Refining a nanobody against a Thermoactinomyces DUF6884 protein

The starting design is a 112-residue nanobody that sits against a helical surface of a DUF6884 domain-containing protein from Thermoactinomyces. All structures and binding outcomes here are computed, not measured.

Target sequence: MKIAFVSCSKMKREIRCPACEMFTSALFRKAFSYCKDHYDQVYILSAHYGLLHEKQMIAPFDRAMRQLSASQRRDWAVRVHIQLLDQLRKQSIAWEEIELVAFYAGEDYRTFLIELFPETIPVVVPLAGLPIGKQLRFFKEQGY

Starting nanobody: EVQLVESGGGLVQAGGSLRLSCVASGISIEDDAMAWYRQPPGNERDWVATIYEELTYYADSVKGRFTVSRDNAKNTLYLQMNSLEPEDTATYYCWDQDNQIWGQGTLVTVSS

Predicted complex (target, then binder):
Amino acid sequence: MKIAFVSCSKMKREIRCPACEMFTSALFRKAFSYCKDHYDQVYILSAHYGLLHEKQMIAPFDRAMRQLSASQRRDWAVRVHIQLLDQLRKQSIAWEEIELVAFYAGEDYRTFLIELFPETIPVVVPLAGLPIGKQLRFFKEQGY
Amino acid sequence: EVQLVESGGGLVQAGGSLRLSCVASGISIEDDAMAWYRQPPGNERDWVATIYEELTYYADSVKGRFTVSRDNAKNTLYLQMNSLEPEDTATYYCWDQDNQIWGQGTLVTVSS
Repeated sequence: MKIAFVSCSKMKREIRCPACEMFTSALFRKAFSYCKDHYDQVYILSAHYGLLHEKQMIAPFDRAMRQLSASQRRDWAVRVHIQLLDQLRKQSIAWEEIELVAFYAGEDYRTFLIELFPETIPVVVPLAGLPIGKQLRFFKEQGY
Repeated sequence: EVQLVESGGGLVQAGGSLRLSCVASGISIEDDAMAWYRQPPGNERDWVATIYEELTYYADSVKGRFTVSRDNAKNTLYLQMNSLEPEDTATYYCWDQDNQIWGQGTLVTVSS
């Protein structure tokens, strides 16, 4: 089983809606659509909500990862990791069934979260180091 | 009504120990992620430790000195604080991640 994480965007709708519909930036929309086609499960990372399932109903929120201290980012990462463990348990998916974890998310979102995965699980950051324009080009070249 | 009630705070000298308790009522904490936070005077609330099932997580500043645990039969979360330093002075709060409920806090003062 392959799992992908996509960080949210600043651009949001103004009403309560499913998480996958909340974030409106081109980068988020392309990354989310790409991951839906290439991974078995896709989760959205939110500074406020932590780990979001795509259909989870959420209200818009005005919190950014860059505003958090390193201690607050560690706290956030632990909460997200626990939310993932709970999701896997509810689906009766053993941790050993995870083949790959991929992050389509900036360093603020991924750095401490990556540390919490067992070393036996491959973690990839496919677009690491690429500026936004080159990330958008990658998705466009893939048909997104 | 759902409540989390902390106790066990007080005045202690540097190098000392305290054990904090958080008793939950109106909910069961057995399957929940439970955490301790602290708010030093004049500062923001900081994460201290989290427990989920058999997994425990600690902020760097408390690793090796603090131990989070729980007793499901008593519906109680604990924080064992050893080798206390003046920088540990804060109001300590219990938090239930699943229900998003805070306790009222218990004050810990560590004198030099």

Residues are numbered sequentially along each chain, not by an antibody scheme. The binder's Ala33 in CDR1 and Thr50, Tyr52 and Tyr57 in CDR2 cover a hydrophobic patch formed by target Val78, Ile82, Leu85 and Leu116. From the framework, Tyr37 hydrogen-bonds to target Asp75, Trp47 lies across target Arg74, Asp75 and Val78, and Asp60 forms a salt bridge with target Arg74. CDR3 meets target Arg79. Each mutant is made from the running best, initially this design.

The first mutant is p.Tyr52Phe/p.Tyr57Asp/p.Gln97Arg. Tyr52 rests on target Ile82 and Leu85, and Gln97 on target Arg79. Tyr57 contacts target Val78, Ile82 and Leu116 and hydrogen-bonds to target His81. Predicted binding after these mutations is greatly reduced. No reliable pose emerges, and the loss cannot be assigned to any single change.

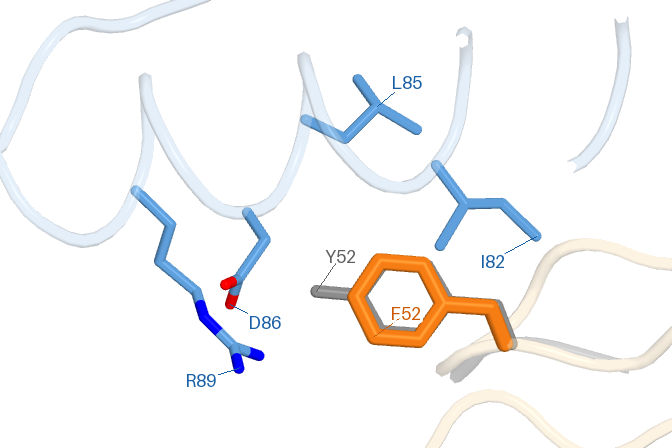
Here p.Tyr52Phe is overlaid on the earlier pose, with the old side chain gray, the new one orange, and target Ile82, Leu85, Asp86 and Arg89 blue. In every panel, a dashed line is a polar contact in that particular model; some don't hold up in repeat predictions, and the text doesn't count them.

Next, p.Tyr57Trp enlarges the CDR2 ring that lies on the patch and bonds to target His81. With it in place, the binder is predicted to fall far short of the running best, and its placement becomes uncertain. Tryptophan is still aromatic, so the site may depend on tyrosine's particular shape or its hydroxyl.

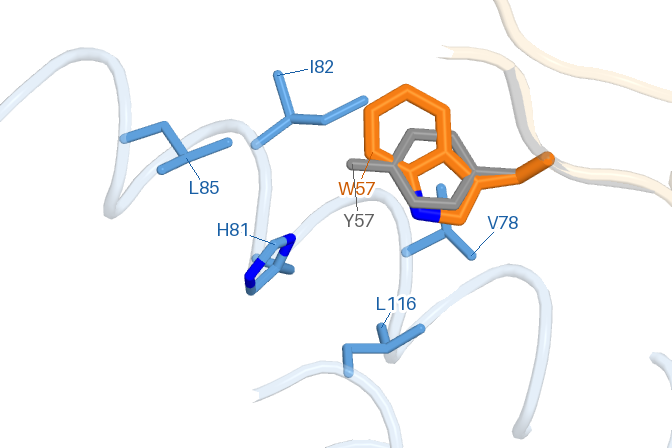
The p.Tyr57Trp mutation is laid onto the earlier pose beside target Val78, His81, Ile82 and Leu116.

The p.Thr50Arg mutation puts a long, positive side chain where a short one touches target Val78. As a result, predicted affinity declines. Arg50 forms a salt bridge with target Asp75 and contacts target Val78, Arg79 and Ile82, while binder Tyr52 gains a hydrogen bond to target Asp86. These added contacts do not explain the decline, though confining a positive charge near target Arg79 may be costly.

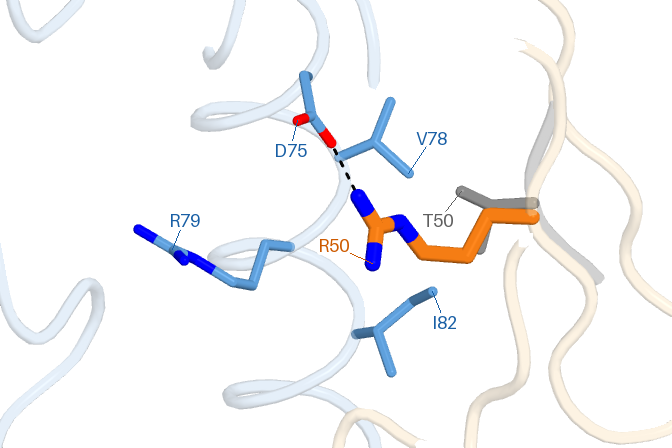
The p.Thr50Arg mutation is shown with target Asp75, Val78, Arg79 and Ile82.

In p.Ala33Glu/p.Tyr52His/p.Tyr57His, every replaced residue touches target Ile82. Benchmarked against the running best, this mutant ranks far lower for predicted binding and has no dependable pose. More polar side chains plausibly suit the hydrophobic patch poorly, but their separate effects are unresolved.

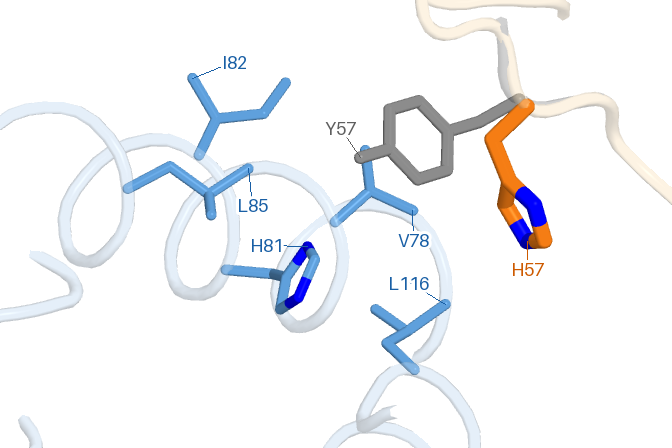
The p.Tyr57His mutation is superimposed on the earlier pose near target Val78, His81, Ile82 and Leu116.

The mutant p.Glu53Val/p.Gln97Asp/p.Asp98Thr rearranges charge around the patch. Glu53 in CDR2 forms a salt bridge with target Arg89; in CDR3, Gln97 lies against target Arg79 and Asp98 has no lasting contact. The combination is worth a look because it improves predicted binding, and it becomes the running best. Val53 and Thr98 make no consistent contact, Asp97 only grazes target Arg79, and binder Trp95 loses its contact with that arginine. The contacts therefore do not explain the gain. A negative charge near target Arg79 may help, but no mutation can be credited alone.

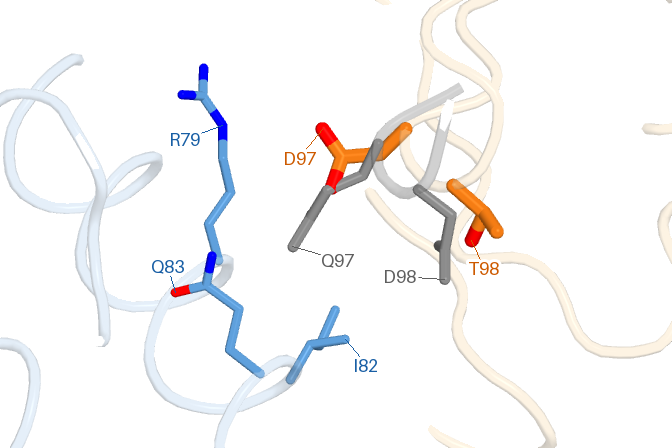
The p.Gln97Asp/p.Asp98Thr mutations appear with target Arg79, Ile82 and Gln83.

On this new background, p.Tyr57Met swaps the ring beside target Val78, His81 and Ile82 for a flexible, nonpolar chain. Judged against the running best, it confers much weaker predicted binding, with no trustworthy pose. Hydrophobic character alone seems insufficient here.

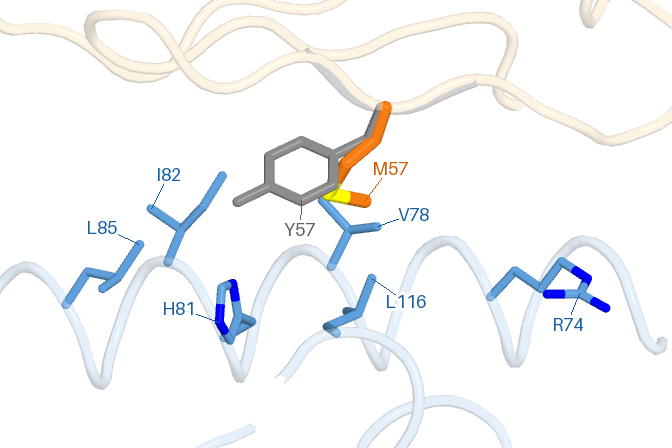
The p.Tyr57Met mutation is overlaid on the earlier pose among target Val78, His81, Ile82 and Leu116.

With p.Thr50Ile, the CDR2 threonine against target Val78 becomes larger and loses its hydroxyl. Computed binding after this change is sharply reduced, and the binder cannot be placed reliably. Isoleucine might seem a natural partner for valine, but this result and the arginine result suggest that position 50 prefers something small.

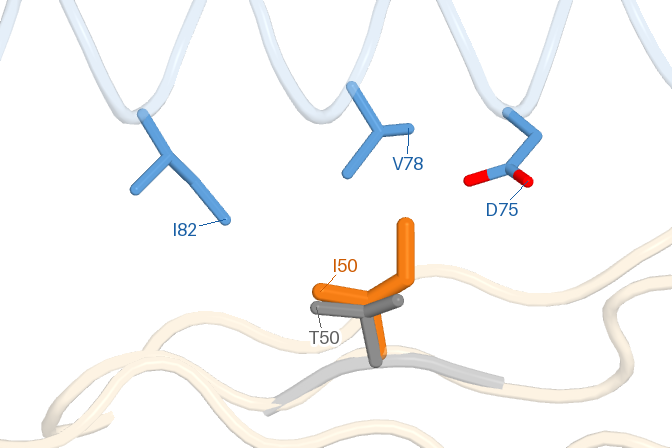
The p.Thr50Ile mutation is laid onto the earlier pose with target Asp75, Val78 and Ile82.

The mutant p.Ala33Ser/p.Tyr52Trp/p.Tyr57Arg alters residues gathered around target Ile82, adding a hydroxyl, a larger ring and a positive charge, respectively. With these in place, the binder is expected to underperform the running best by a wide margin. Its pose is unresolved, and any one mutation could mask the effects of the others.

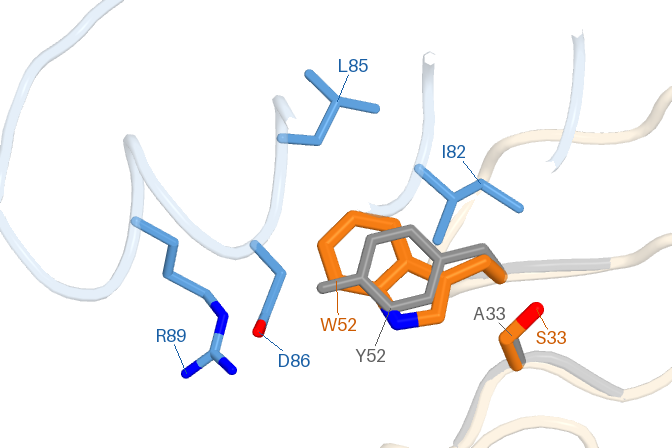
The p.Ala33Ser/p.Tyr52Trp mutations are overlaid on the earlier pose near target Ile82, Leu85, Asp86 and Arg89.

Next comes p.Tyr57Glu, replacing the binder's hydrogen-bond partner for target His81 with a carboxylate. As a result, much of the predicted affinity is lost, and no convincing pose remains. Glutamate can accept hydrogen bonds, but probably cannot stand in for a ring against nonpolar side chains.

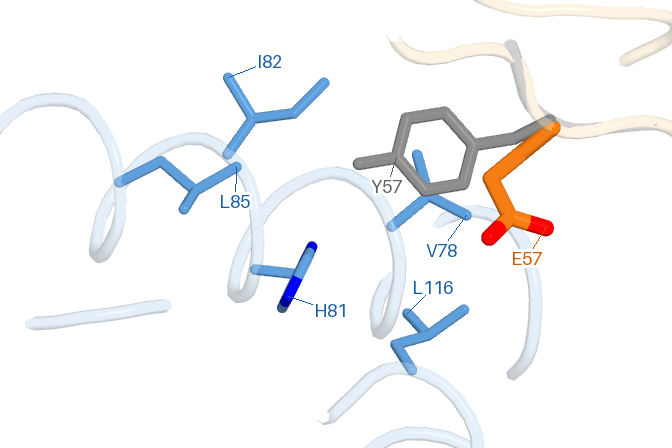
The p.Tyr57Glu mutation is set on the earlier pose beside target Val78, His81, Ile82 and Leu116.

In CDR3, p.Asp97Glu lengthens the acidic residue that grazes target Arg79. Compared with the running best, this mutant ranks lower for modelled binding. Glu97 lies more fully against the arginine, so the contacts do not account for the drop. With charge unchanged, length or flexibility may matter.

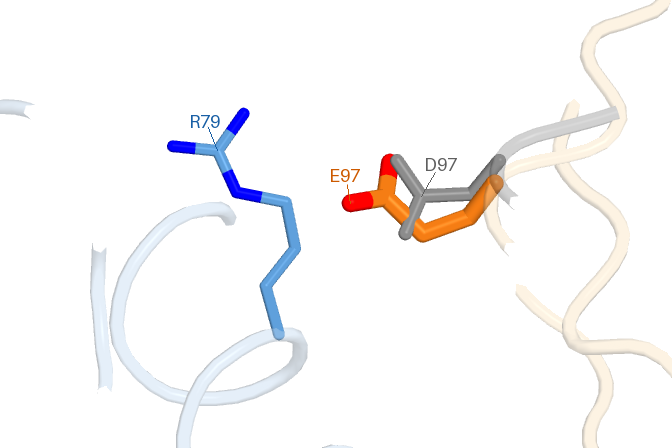
The p.Asp97Glu mutation is shown beside target Arg79.

In CDR1, p.Ala33Thr puts a branched side chain where a methyl group meets target Ile82. The change is instructive because it impairs predicted binding. Although larger, Thr33 only brushes that isoleucine, suggesting that alanine lets the surfaces fit more closely.

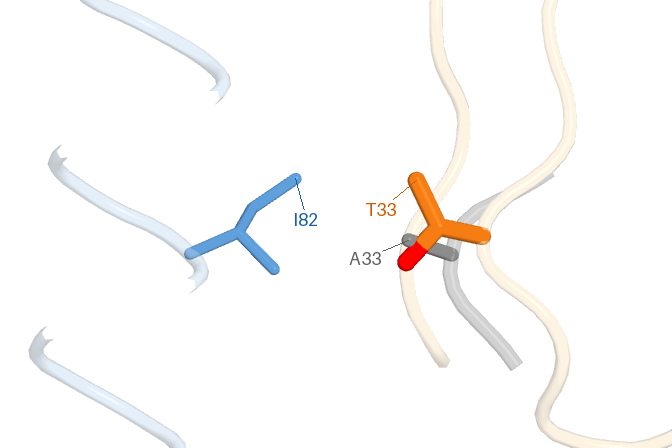
The p.Ala33Thr mutation is shown beside target Ile82.

The mutant p.Ala33Gln/p.Tyr57Phe/p.Asp97Asn enlarges the residue on target Ile82, removes the hydroxyl from the ring beside target His81, and neutralizes the charge near target Arg79. Judged against the running best, it confers greatly diminished predicted binding and gives no reliable pose. Each change is a plausible contributor.

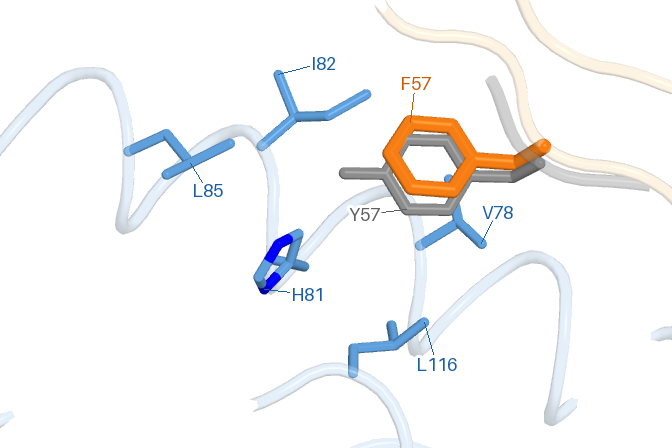
The p.Tyr57Phe mutation appears with target Val78, His81, Ile82 and Leu116.

With p.Thr50Arg/p.Tyr52Arg/p.Leu55Lys, CDR2 gains positive charge. Thr50 touches target Val78, Tyr52 covers target Ile82 and Leu85, and Leu55 just reaches target Leu85. Predicted binding afterward is far weaker, and the binder's position is uncertain. The charges may be unwelcome on a hydrophobic patch flanked by target Arg79 and Arg89.

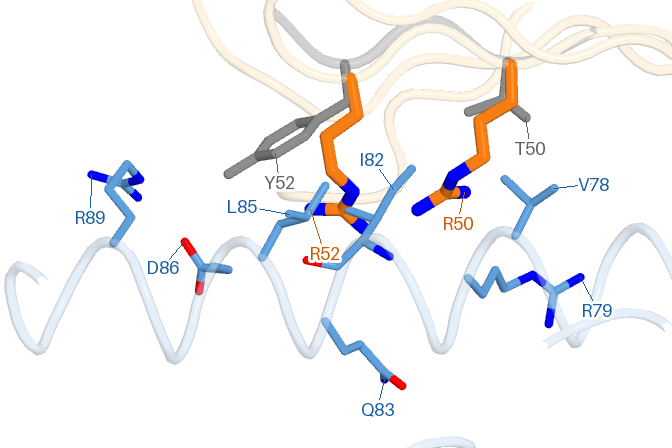
The p.Thr50Arg/p.Tyr52Arg mutations are laid onto the earlier pose with target Val78, Arg79, Ile82, Leu85 and Arg89.

Now p.Tyr52Trp alone enlarges the CDR2 ring resting on target Ile82 and Leu85. With it in place, the binder is predicted to outbind the running best, and the mutation is carried forward. Trp52 keeps those contacts and extends to target Asp86 and Arg89, so its broader ring probably helps by covering more of the helix. The earlier loss with this mutation thus likely came from its companions, p.Ala33Ser/p.Tyr57Arg.

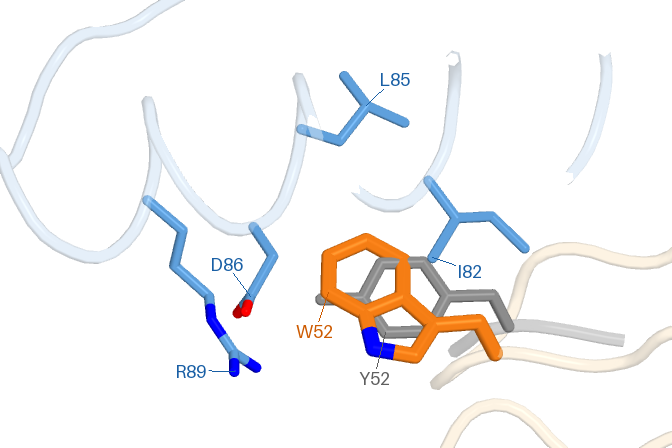
The p.Tyr52Trp mutation is shown with target Ile82, Leu85, Asp86 and Arg89.

The p.Tyr57Lys mutation puts an amine-tipped chain in place of the ring contacting target Val78, His81, Ile82 and Leu116. As a result, computed affinity falls steeply, with no dependable pose. Lysine presumably reproduces neither the flat surface nor the hydrogen-bond geometry of tyrosine.

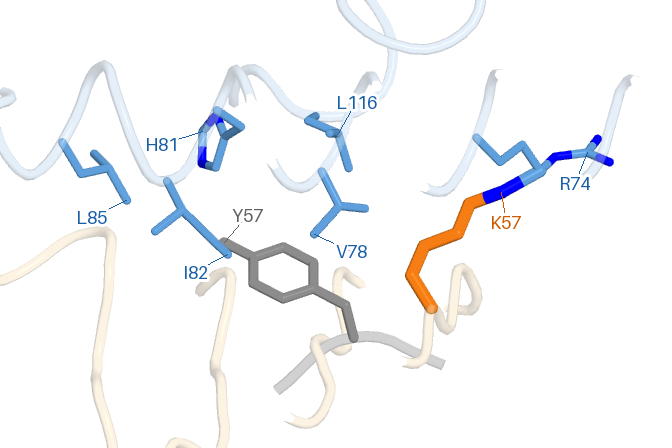
The p.Tyr57Lys mutation appears among target Arg74, Val78, His81, Ile82 and Leu116.

Next is p.Asp31Ala/p.Tyr57Phe/p.Asp97Tyr. In the running best, Asp31 of CDR1 lightly touches target Arg89, Tyr57 still bonds to target His81, and Asp97 now forms a salt bridge with target Arg79. Benchmarked against that design, the mutant ranks far lower for predicted binding and cannot be placed with confidence. Losing these polar interactions may be responsible, though the effect of phenylalanine is again not isolated.

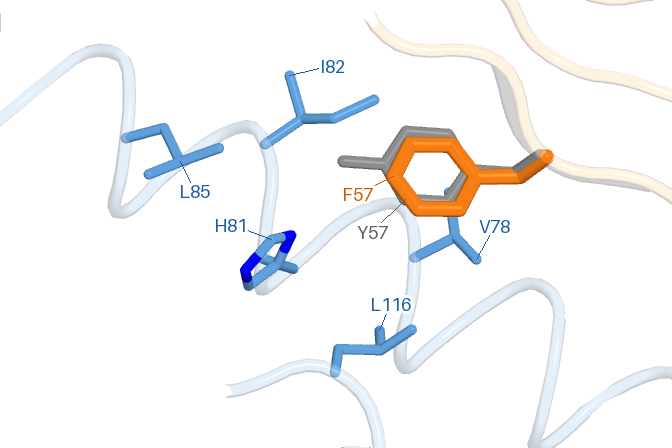
The p.Tyr57Phe mutation is superimposed on the earlier pose near target Val78, His81, Ile82 and Leu116.

On its own, p.Tyr57His offers a smaller, more polar ring where tyrosine covers the patch and bonds to target His81. It merits attention because it severely impairs predicted binding, leaving the pose unresolved. Even a ring capable of hydrogen bonding seems inadequate without tyrosine's reach and shape.

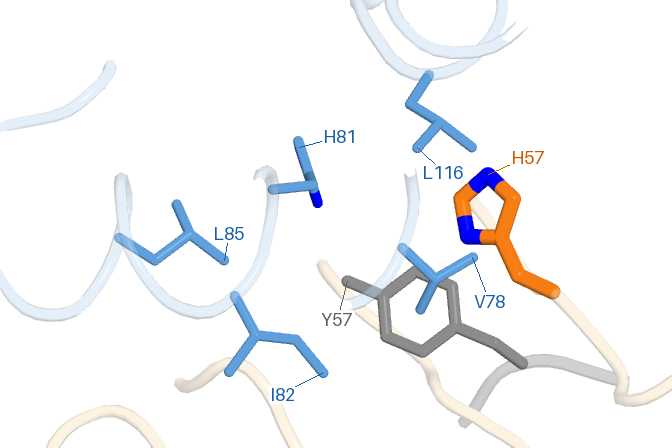
The p.Tyr57His mutation is shown with target Val78, His81, Ile82 and Leu116.

The best design overall carries p.Tyr52Trp/p.Glu53Val/p.Gln97Asp/p.Asp98Thr. It is predicted to bind better than the starting nanobody, and its interface is modelled with moderate confidence.

Final sequence: EVQLVESGGGLVQAGGSLRLSCVASGISIEDDAMAWYRQPPGNERDWVATIWVELTYYADSVKGRFTVSRDNAKNTLYLQMNSLEPEDTATYYCWDDTNQIWGQGTLVTVSS

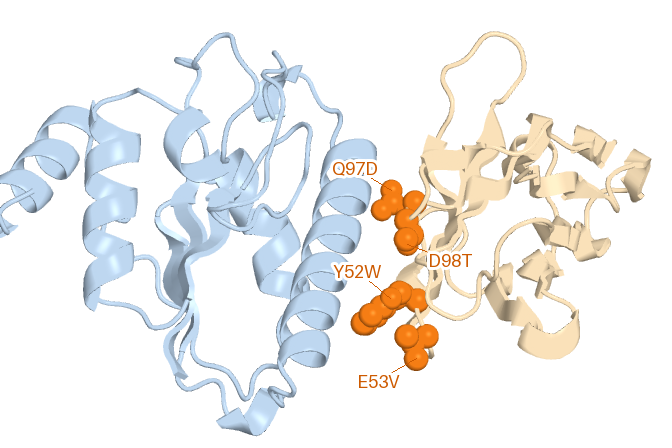
The whole final complex shows the target in pale blue and the binder in pale orange, with side chains that differ from the start as orange spheres.

Against this target, the predictions favor aromatic CDR2 side chains on the hydrophobic patch: tryptophan at binder position 52, reaching from target Ile82 to Arg89, and tyrosine at 57, combining nonpolar contact with a hydrogen bond to target His81. Beside them, they favor the small Ala33 and Thr50. At 97, aspartate is preferred to glutamate opposite target Arg79, although its benefit over the original glutamine is seen only together with Val53 and Thr98. Framework Tyr37, Trp47 and Asp60, never varied here, complete the interface around target Arg74, Asp75, Val78 and Arg79. The predictions argue against replacing Tyr57, enlarging positions 33 or 50, or putting charged side chains on the hydrophobic patch.